Nanobody variants against an archaeal AbrB/MazE/SpoVT family protein

The target is an AbrB/MazE/SpoVT family DNA-binding domain-containing protein from a Candidatus Bathyarchaeota archaeon, and the sequence used may be one domain of it. The binding site consists mainly of β-strands and the loops around them. The binder is a nanobody (VHH) of 123 residues.

Target sequence: MVNTMDGMTMTINVAKSFLGKNVNLHLKDGSVIVNVRVDKIQKDPSKREIFLKCIPYGQDSFISLPLKRVSWAKMLDINLIQVLDRKSN

Starting nanobody sequence: QLQLVESGGGLVQPGGSLRLSCEASGFIEGFIMDGWYRQAPGKQRELVAFIDFAGNTNYADSVKGRFTISRDNAKNTVYLQMNSLRPEDTAIYYCAKSRGLIITPNGSNMDYWGKGTPVTVSS

Folding the sequences together gives this model.
Amino acid sequence: MVNTMDGMTMTINVAKSFLGKNVNLHLKDGSVIVNVRVDKIQKDPSKREIFLKCIPYGQDSFISLPLKRVSWAKMLDINLIQVLDRKSN
Amino acid sequence: QLQLVESGGGLVQPGGSLRLSCEASGFIEGFIMDGWYRQAPGKQRELVAFIDFAGNTNYADSVKGRFTISRDNAKNTVYLQMNSLRPEDTAIYYCAKSRGLIITPNGSNMDYWGKGTPVTVSS
Repeated sequence: MVNTMDGMTMTINVAKSFLGKNVNLHLKDGSVIVNVRVDKIQKDPSKREIFLKCIPYGQDSFISLPLKRVSWAKMLDINLIQVLDRKSN
Repeated sequence: QLQLVESGGGLVQPGGSLRLSCEASGFIEGFIMDGWYRQAPGKQRELVAFIDFAGNTNYADSVKGRFTISRDNAKNTVYLQMNSLRPEDTAIYYCAKSRGLIITPNGSNMDYWGKGTPVTVSS
């Protein structure tokens, strides 16, 4: 079945709902950026472009992603992450 | 160097089930994403399923509800349980691993690939 959300761009209001959350970001080209925390939404000083600043799980550095590339996001369960860490030990 | 070996492929009737295994020989530290891709004759390679370090799974729409990806870290093995198989599932199935953050539809970001295991679903 065709995924009807592949061509849609995530709105800024929807992106705000993911602030502080761990997500998979589904991009318009079909790629998925996996398990990042949405840290902030930042407008480029050169204007008219909005970026998501995200922190990959287990890293201290940001990645910067134009919002226009994002179709939708899947919220991840932080409790599942903790359970899997215990089992890996 | 890490090697991936798939097993469990074969010939099955429509509606049947197969379980693919992907055993890794070696160890990779850090975040490891595991994926299954498939390629049918004359078609582009496509993502079937992936599982991230934390166990979150994702599936292609064409296999949702029929296929399940899982991982056994103690055995260093990743599985793909394939139920309710259809002729259109016929393909060579490849497991792949990546240390990166990105899963692409054709697997261009994957760091390690298995040789593939053929699956034929004959009507």

Nothing here is measured in the lab: the structures and the effect of each mutation are all predicted. Residues are numbered sequentially along each chain rather than by an antibody scheme. Each design is made from, and compared with, the best design so far, called the parent.

In the starting model, binder L101 and I103 in CDR3 form backbone-to-backbone hydrogen bonds with target V34 and V32, respectively. Binder M33 in CDR1 and F50 and D52 in CDR2 gather around the same target strand. Binder F31 and F53 lie against target Y57, while other CDR2 residues reach target K74, L76 and I81.

Design 1. G30N/P105E is strongly disfavored by the calculation. In the parent, binder G30 in CDR1 has no consistent target contact, while binder P105 in CDR3 rests on the target's own G30. The mutant cannot be placed reliably, so its contacts are unknown. Exchanging a rigid ring for a flexible, charged side chain may spoil the close fit against the target glycine, but either mutation could be responsible.

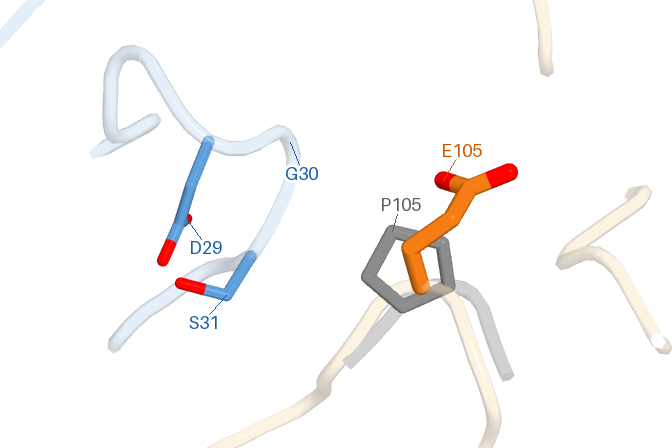
Binder P105E near target D29, G30 and S31, with the old side chain in gray, the new one in orange and target residues in blue. Here and below, any dashes link polar atoms that lie close in one sampled model; only those that persist from model to model count as bonds in the text.

Design 2. F31L/N56L leaves predicted affinity about the same, and the parent is kept. Leucine at binder position 31 only grazes target Y57, against which the phenylalanine packs. At position 56 in CDR2, leucine keeps the contact with target L76 and adds one with L80. A hydrophobic gain may offset an aromatic loss, or both changes may matter little.

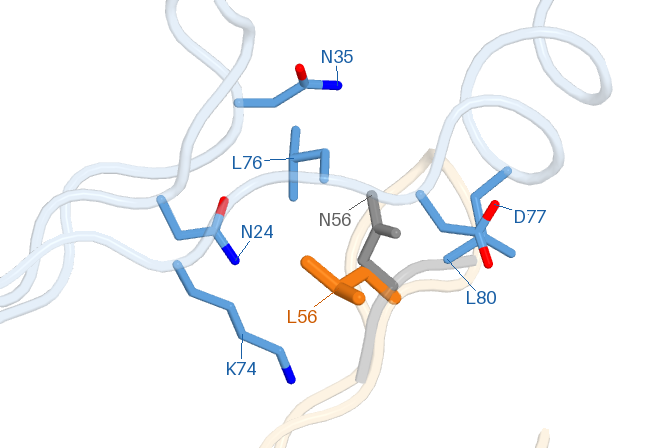
Binder N56L with nearby target residues, including K74, L76 and L80.

Design 3. N58E is expected to be a much stronger binder and becomes the parent. The asparagine in CDR2 makes only marginal contact with target H26 and K74. Glutamate packs against both and forms hydrogen bonds to target N24 and H26. Its extra methylene probably brings the polar tip within reach of these strand residues, and its negative charge may suit the neighboring lysine.

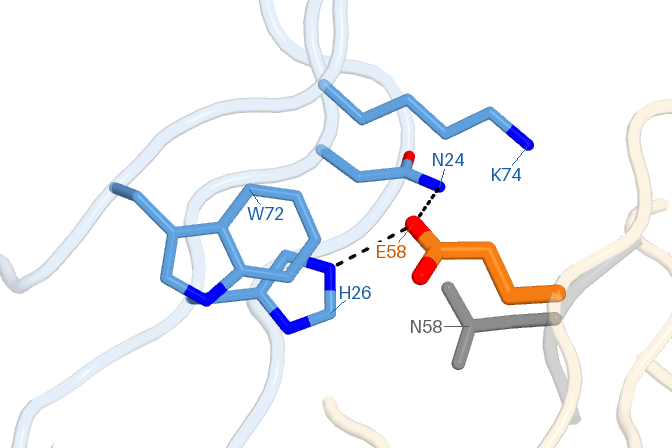
Binder N58E among target N24, H26, W72 and K74.

Design 4. The predicted effect of D52P is strongly negative. In the current parent, this CDR2 aspartate touches target V34 and hydrogen-bonds to target N35. Proline keeps only the V34 contact. The backbone of binder A54 picks up a bond to target N35, but binder F53 loses its contact with target Y57, and binder T57 loses its backbone bond to target K74. Proline lacks a polar side chain and restricts the backbone, so it may distort the surrounding loop as well.

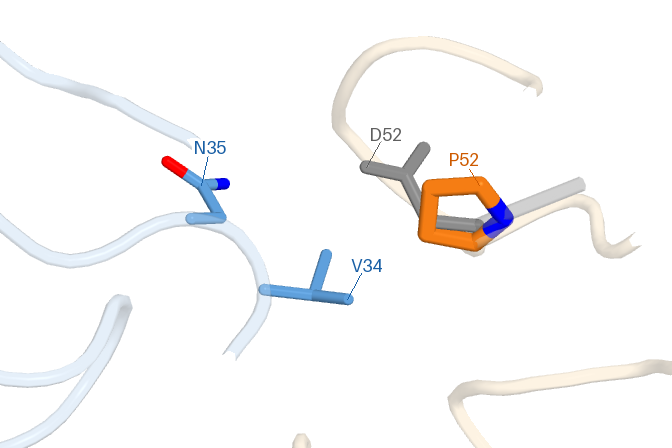
Binder D52P beside target V34 and N35.

Design 5. E58G comes out far behind in the prediction. The parent's glutamate bonds to target N24 and H26 and lies against H26 and K74, whereas the mutant has no dependable modelled position on the target. Glycine has no side chain with which to make those contacts, which is the likely cause, and it may also loosen CDR2.

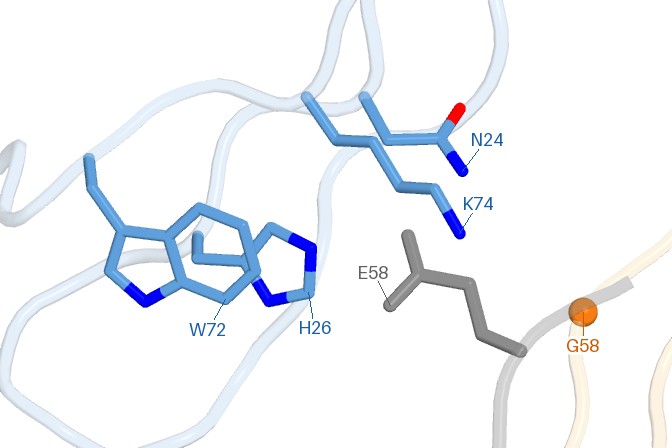
Binder E58G with target N24, H26, W72 and K74.

Design 6. L101F is favored by the calculation and is carried forward with N58E. This CDR3 position retains its backbone bond to target V34 and its contact with target P56, and the ring also reaches target I33, Q59 and I63. Nearby, binder I103 gains packing against target V34. The larger aromatic side chain appears to cover a mostly hydrophobic patch more fully than leucine does.

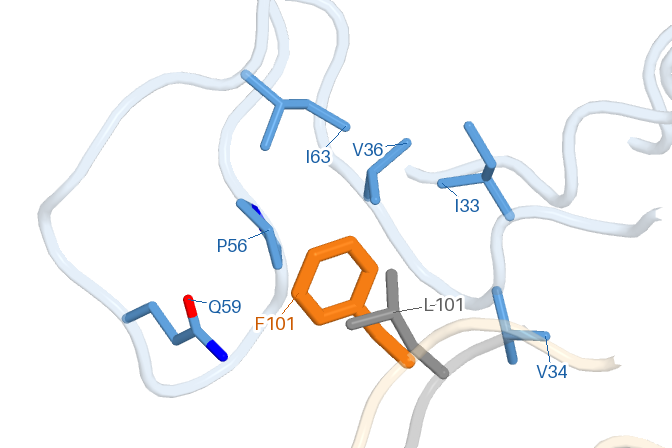
Binder L101F with target residues including I33, P56, Q59 and I63.

Design 7. T57E is about neutral in the prediction and is not adopted. Both threonine and glutamate at this CDR2 position bond to target K74 through the binder's backbone, which probably explains why the side chain makes little difference. Binder A54 gains a contact with target L80, without evident benefit.

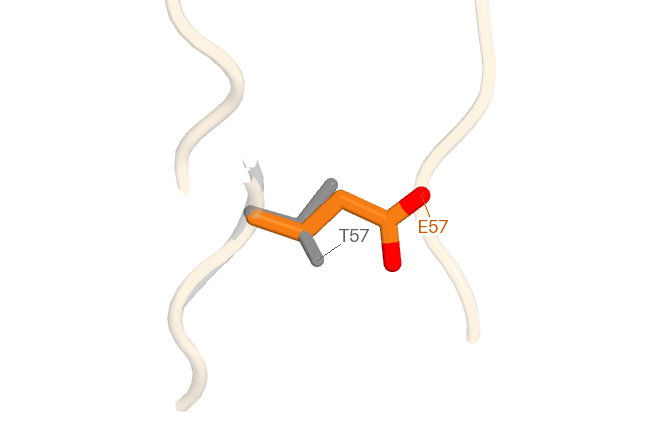
Binder T57E, with the parent laid onto the new pose and no target residue close enough to be drawn.

Design 8. With F50S/A54L, predicted affinity is much lower. Binder F50 covers target V32 and V34, while serine holds no lasting contact. Binder A54 sits against target I81, but leucine only brushes target N35, Y57, L80 and Q82. The nanobody shifts, losing the bond from its D52 to target N35 and the packing of its E58 on target K74. Uncovering the valines and adding bulk at position 54 are both plausible causes, and this design does not separate them.

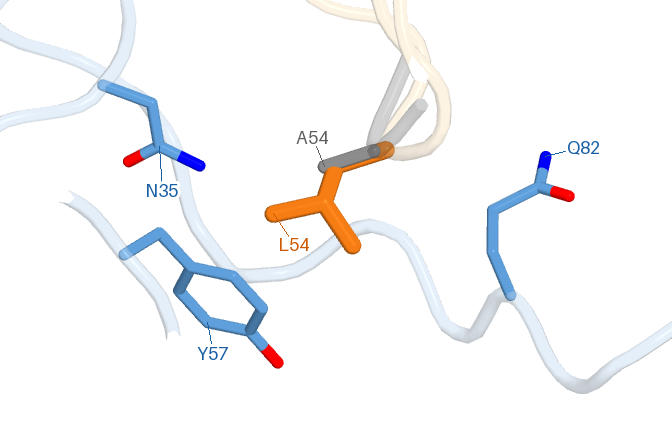
Binder A54L near target N35, Y57 and Q82, with the parent laid onto the new pose.

Design 9. E58F is expected to be a far weaker binder. The ring still touches target H26, but the hydrogen bonds to target N24 and H26 and the packing on K74 are gone. The binder also moves, so that its D52 no longer bonds to target N35 and its I103 leaves target V34. Hydrophobic bulk seems a poor substitute for a hydrogen-bond acceptor at this polar patch.

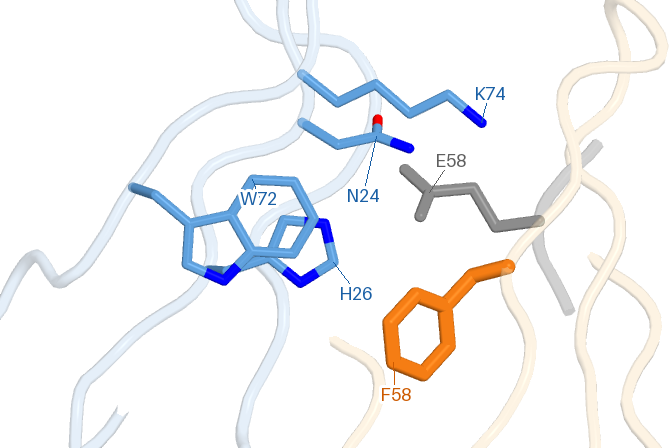
Binder E58F among target N24, H26, W72 and K74.

Design 10. I103W has a large negative predicted effect. The backbone bond from this CDR3 position to target V32 survives, but tryptophan does not reproduce isoleucine's packing against target V34. A compact, β-branched residue suits an extended strand, and the broad indole may fit poorly there. The lost contact alone hardly explains the size of the effect.

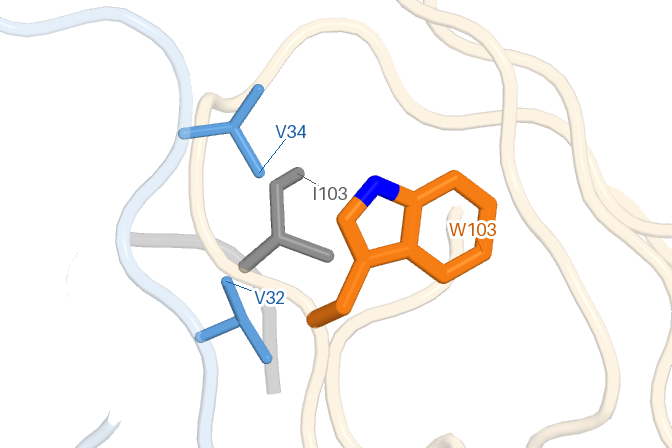
Binder I103W beside target V32 and V34.

Design 11. F50V/P105Q falls far behind the parent in the prediction. The mutations remove the aromatic ring that covers target V32 and V34 and the proline that rests on target G30. The model is too uncertain of the new complex to assign contacts. Valine may be too small and glutamine too flexible to replace them, although the share of each is unknown.

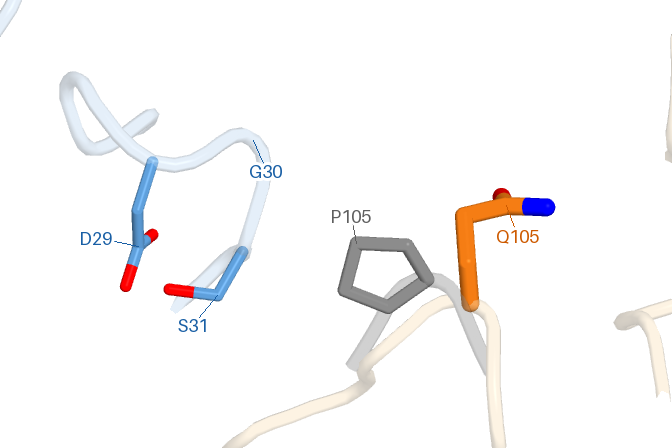
Binder P105Q near target D29, G30 and S31.

Design 12. F50W is disfavored by the calculation. Tryptophan stays in contact with target V34 but trades target V32 for the polar N24. Phenylalanine seems well sized to lie across both valines, so a larger ring need not give better hydrophobic packing.

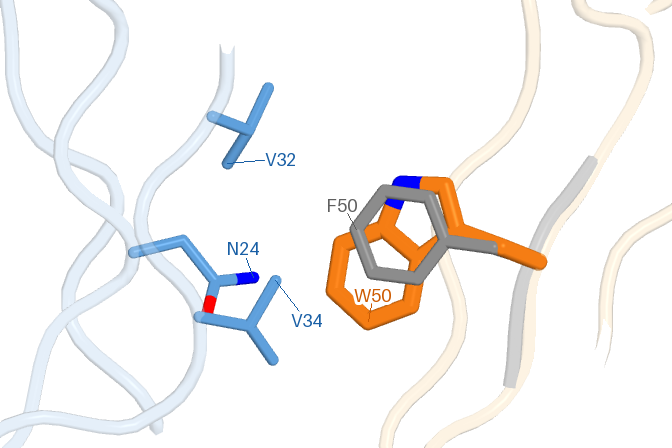
Binder F50W with target N24, V32 and V34, the parent being laid onto the new pose.

Design 13. Predicted affinity is lower for E58D/T104G. Aspartate keeps the hydrogen bond to target H26 and the contact with target K74, where it adds a salt bridge. However, it loses the bond to target N24 and the packing on H26, suggesting that charge cannot fully replace glutamate's reach. Binder position 104 only skims target S31 before and after, although glycine could contribute by making CDR3 more flexible.

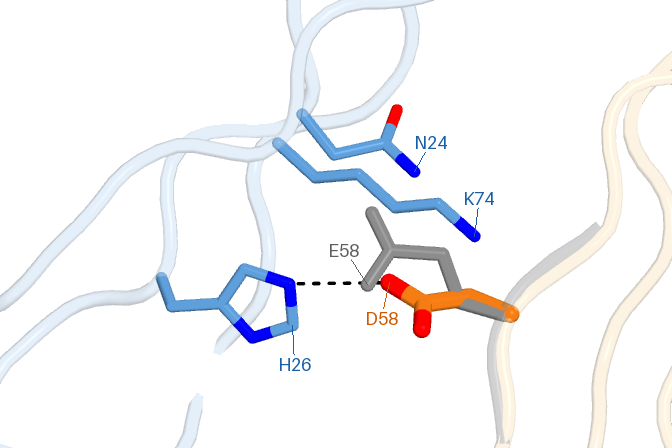
Binder E58D near target N24, H26 and K74, with the parent laid onto the new pose.

Design 14. F50M is expected to be a much weaker binder. Methionine touches target V34 but not V32, and binder E58 loses its packing on target K74. Hydrophobicity alone appears insufficient at position 50. A flat, rigid ring may both cover the valines and help hold the rest of CDR2 against the target, which would fit the milder predicted loss with tryptophan.

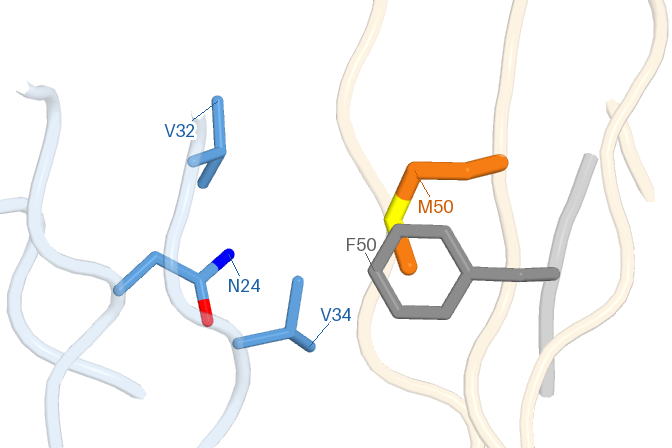
Binder F50M beside target N24, V32 and V34.

Design 15. F53S/A54S comes out about level in the prediction, so the parent stands. Serine at binder position 53 retains only a glancing contact with target Y57. Serine at position 54 gives up target I81 and lightly touches target N35 and Y57, while binder I103 loses its packing on target V34. The contacts do not explain why these losses cost so little, but this part of CDR2 seems to tolerate small polar residues.

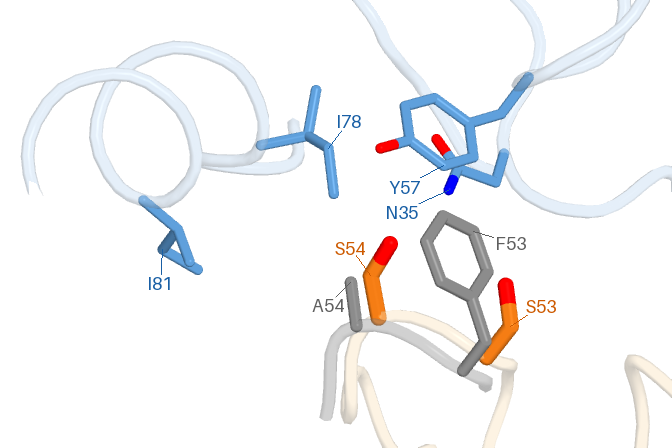
Binder F53S and A54S with target N35, Y57, I78 and I81.

Design 16. The predicted effect of F53Y/S98V is positive, and both mutations join the parent. Tyrosine preserves the ring contact with target Y57 and adds a hydrogen bond to that residue's backbone, which its hydroxyl makes possible. Neither serine nor valine at binder position 98 in CDR3 contacts the target consistently. The new bond is a plausible explanation, but valine could help indirectly by shaping the loop, and neither mutation is tested alone.

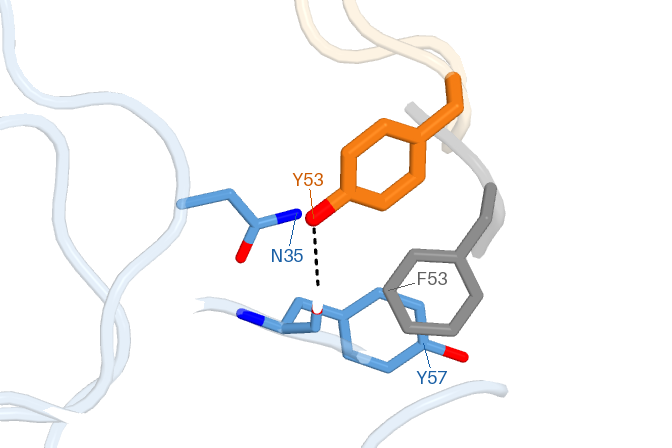
Binder F53Y beside target N35 and Y57.

Design 17. Y59I/I103E is heavily disfavored by the calculation. In the parent, binder Y59 in CDR2 scarcely reaches target M1, whereas binder I103 pairs with the backbone of target V32 and lies against V34. No reliable complex emerges for the mutant. Placing a charge beside the target valines is probably costly, although loss of the tyrosine may also matter.

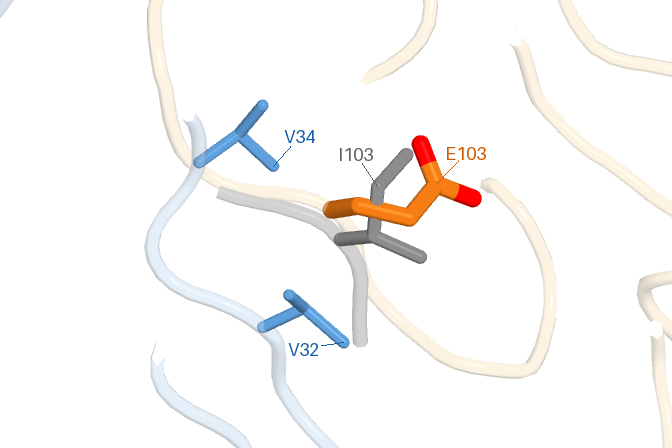
Binder I103E with target V32 and V34.

Design 18. M33V/E58D comes out behind in the prediction. Valine in CDR1 hardly reaches target V34, which methionine packs against. Aspartate bonds to both target N24 and H26 this time, but lacks the parent glutamate's packing on target M1 and K74. Binder F50 gains a contact with target N24, while binder D52 loses its contact with target V34. Both mutations shorten a side chain, and the reduced packing at either could account for the result.

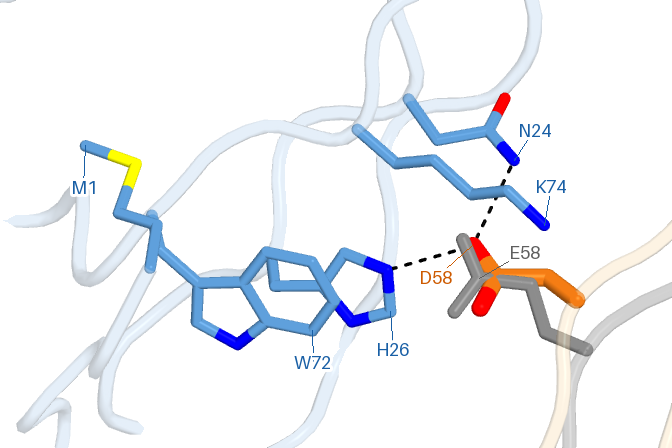
Binder E58D among target M1, N24, H26, W72 and K74.

The best design overall is design 16, which carries F53Y/N58E/S98V/L101F relative to the start. Its predicted affinity is much higher than that of the starting nanobody, and its interface is modelled with confidence.

Final nanobody sequence: QLQLVESGGGLVQPGGSLRLSCEASGFIEGFIMDGWYRQAPGKQRELVAFIDYAGNTEYADSVKGRFTISRDNAKNTVYLQMNSLRPEDTAIYYCAKVRGFIITPNGSNMDYWGKGTPVTVSS

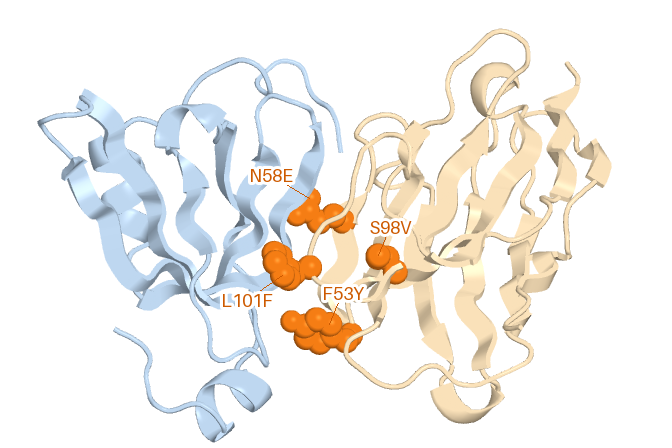
The whole final complex, with the target in pale blue, the binder in pale orange and the side chains that differ from the start as orange spheres.

The predictions favor a binder that pairs its CDR3 backbone with the target strand bearing V32 and V34 and surrounds that strand with closely fitting hydrophobic side chains. Among the residues tried, these are phenylalanine at binder position 50 across both valines, isoleucine at 103 beside them, and phenylalanine at 101 against target P56 and I63. Polar contacts flank this core. Glutamate at binder position 58 has the length to bond with target N24 and H26 while packing on K74, and aspartate at 52 bonds to target N35. Tyrosine at 53, favored together with valine at 98, reaches the backbone of target Y57.

Binder positions 31, 56 and 57 tolerate the substitutions tried, as do 53 and 54 when both become serine. The calculation disfavors proline at 52, glycine or phenylalanine at 58, methionine or tryptophan at 50, and tryptophan at 103. It also disfavors designs with a small residue at 50, aspartate at 58, glutamate at 103 or a replacement for binder P105, although each of these is seen only alongside another mutation.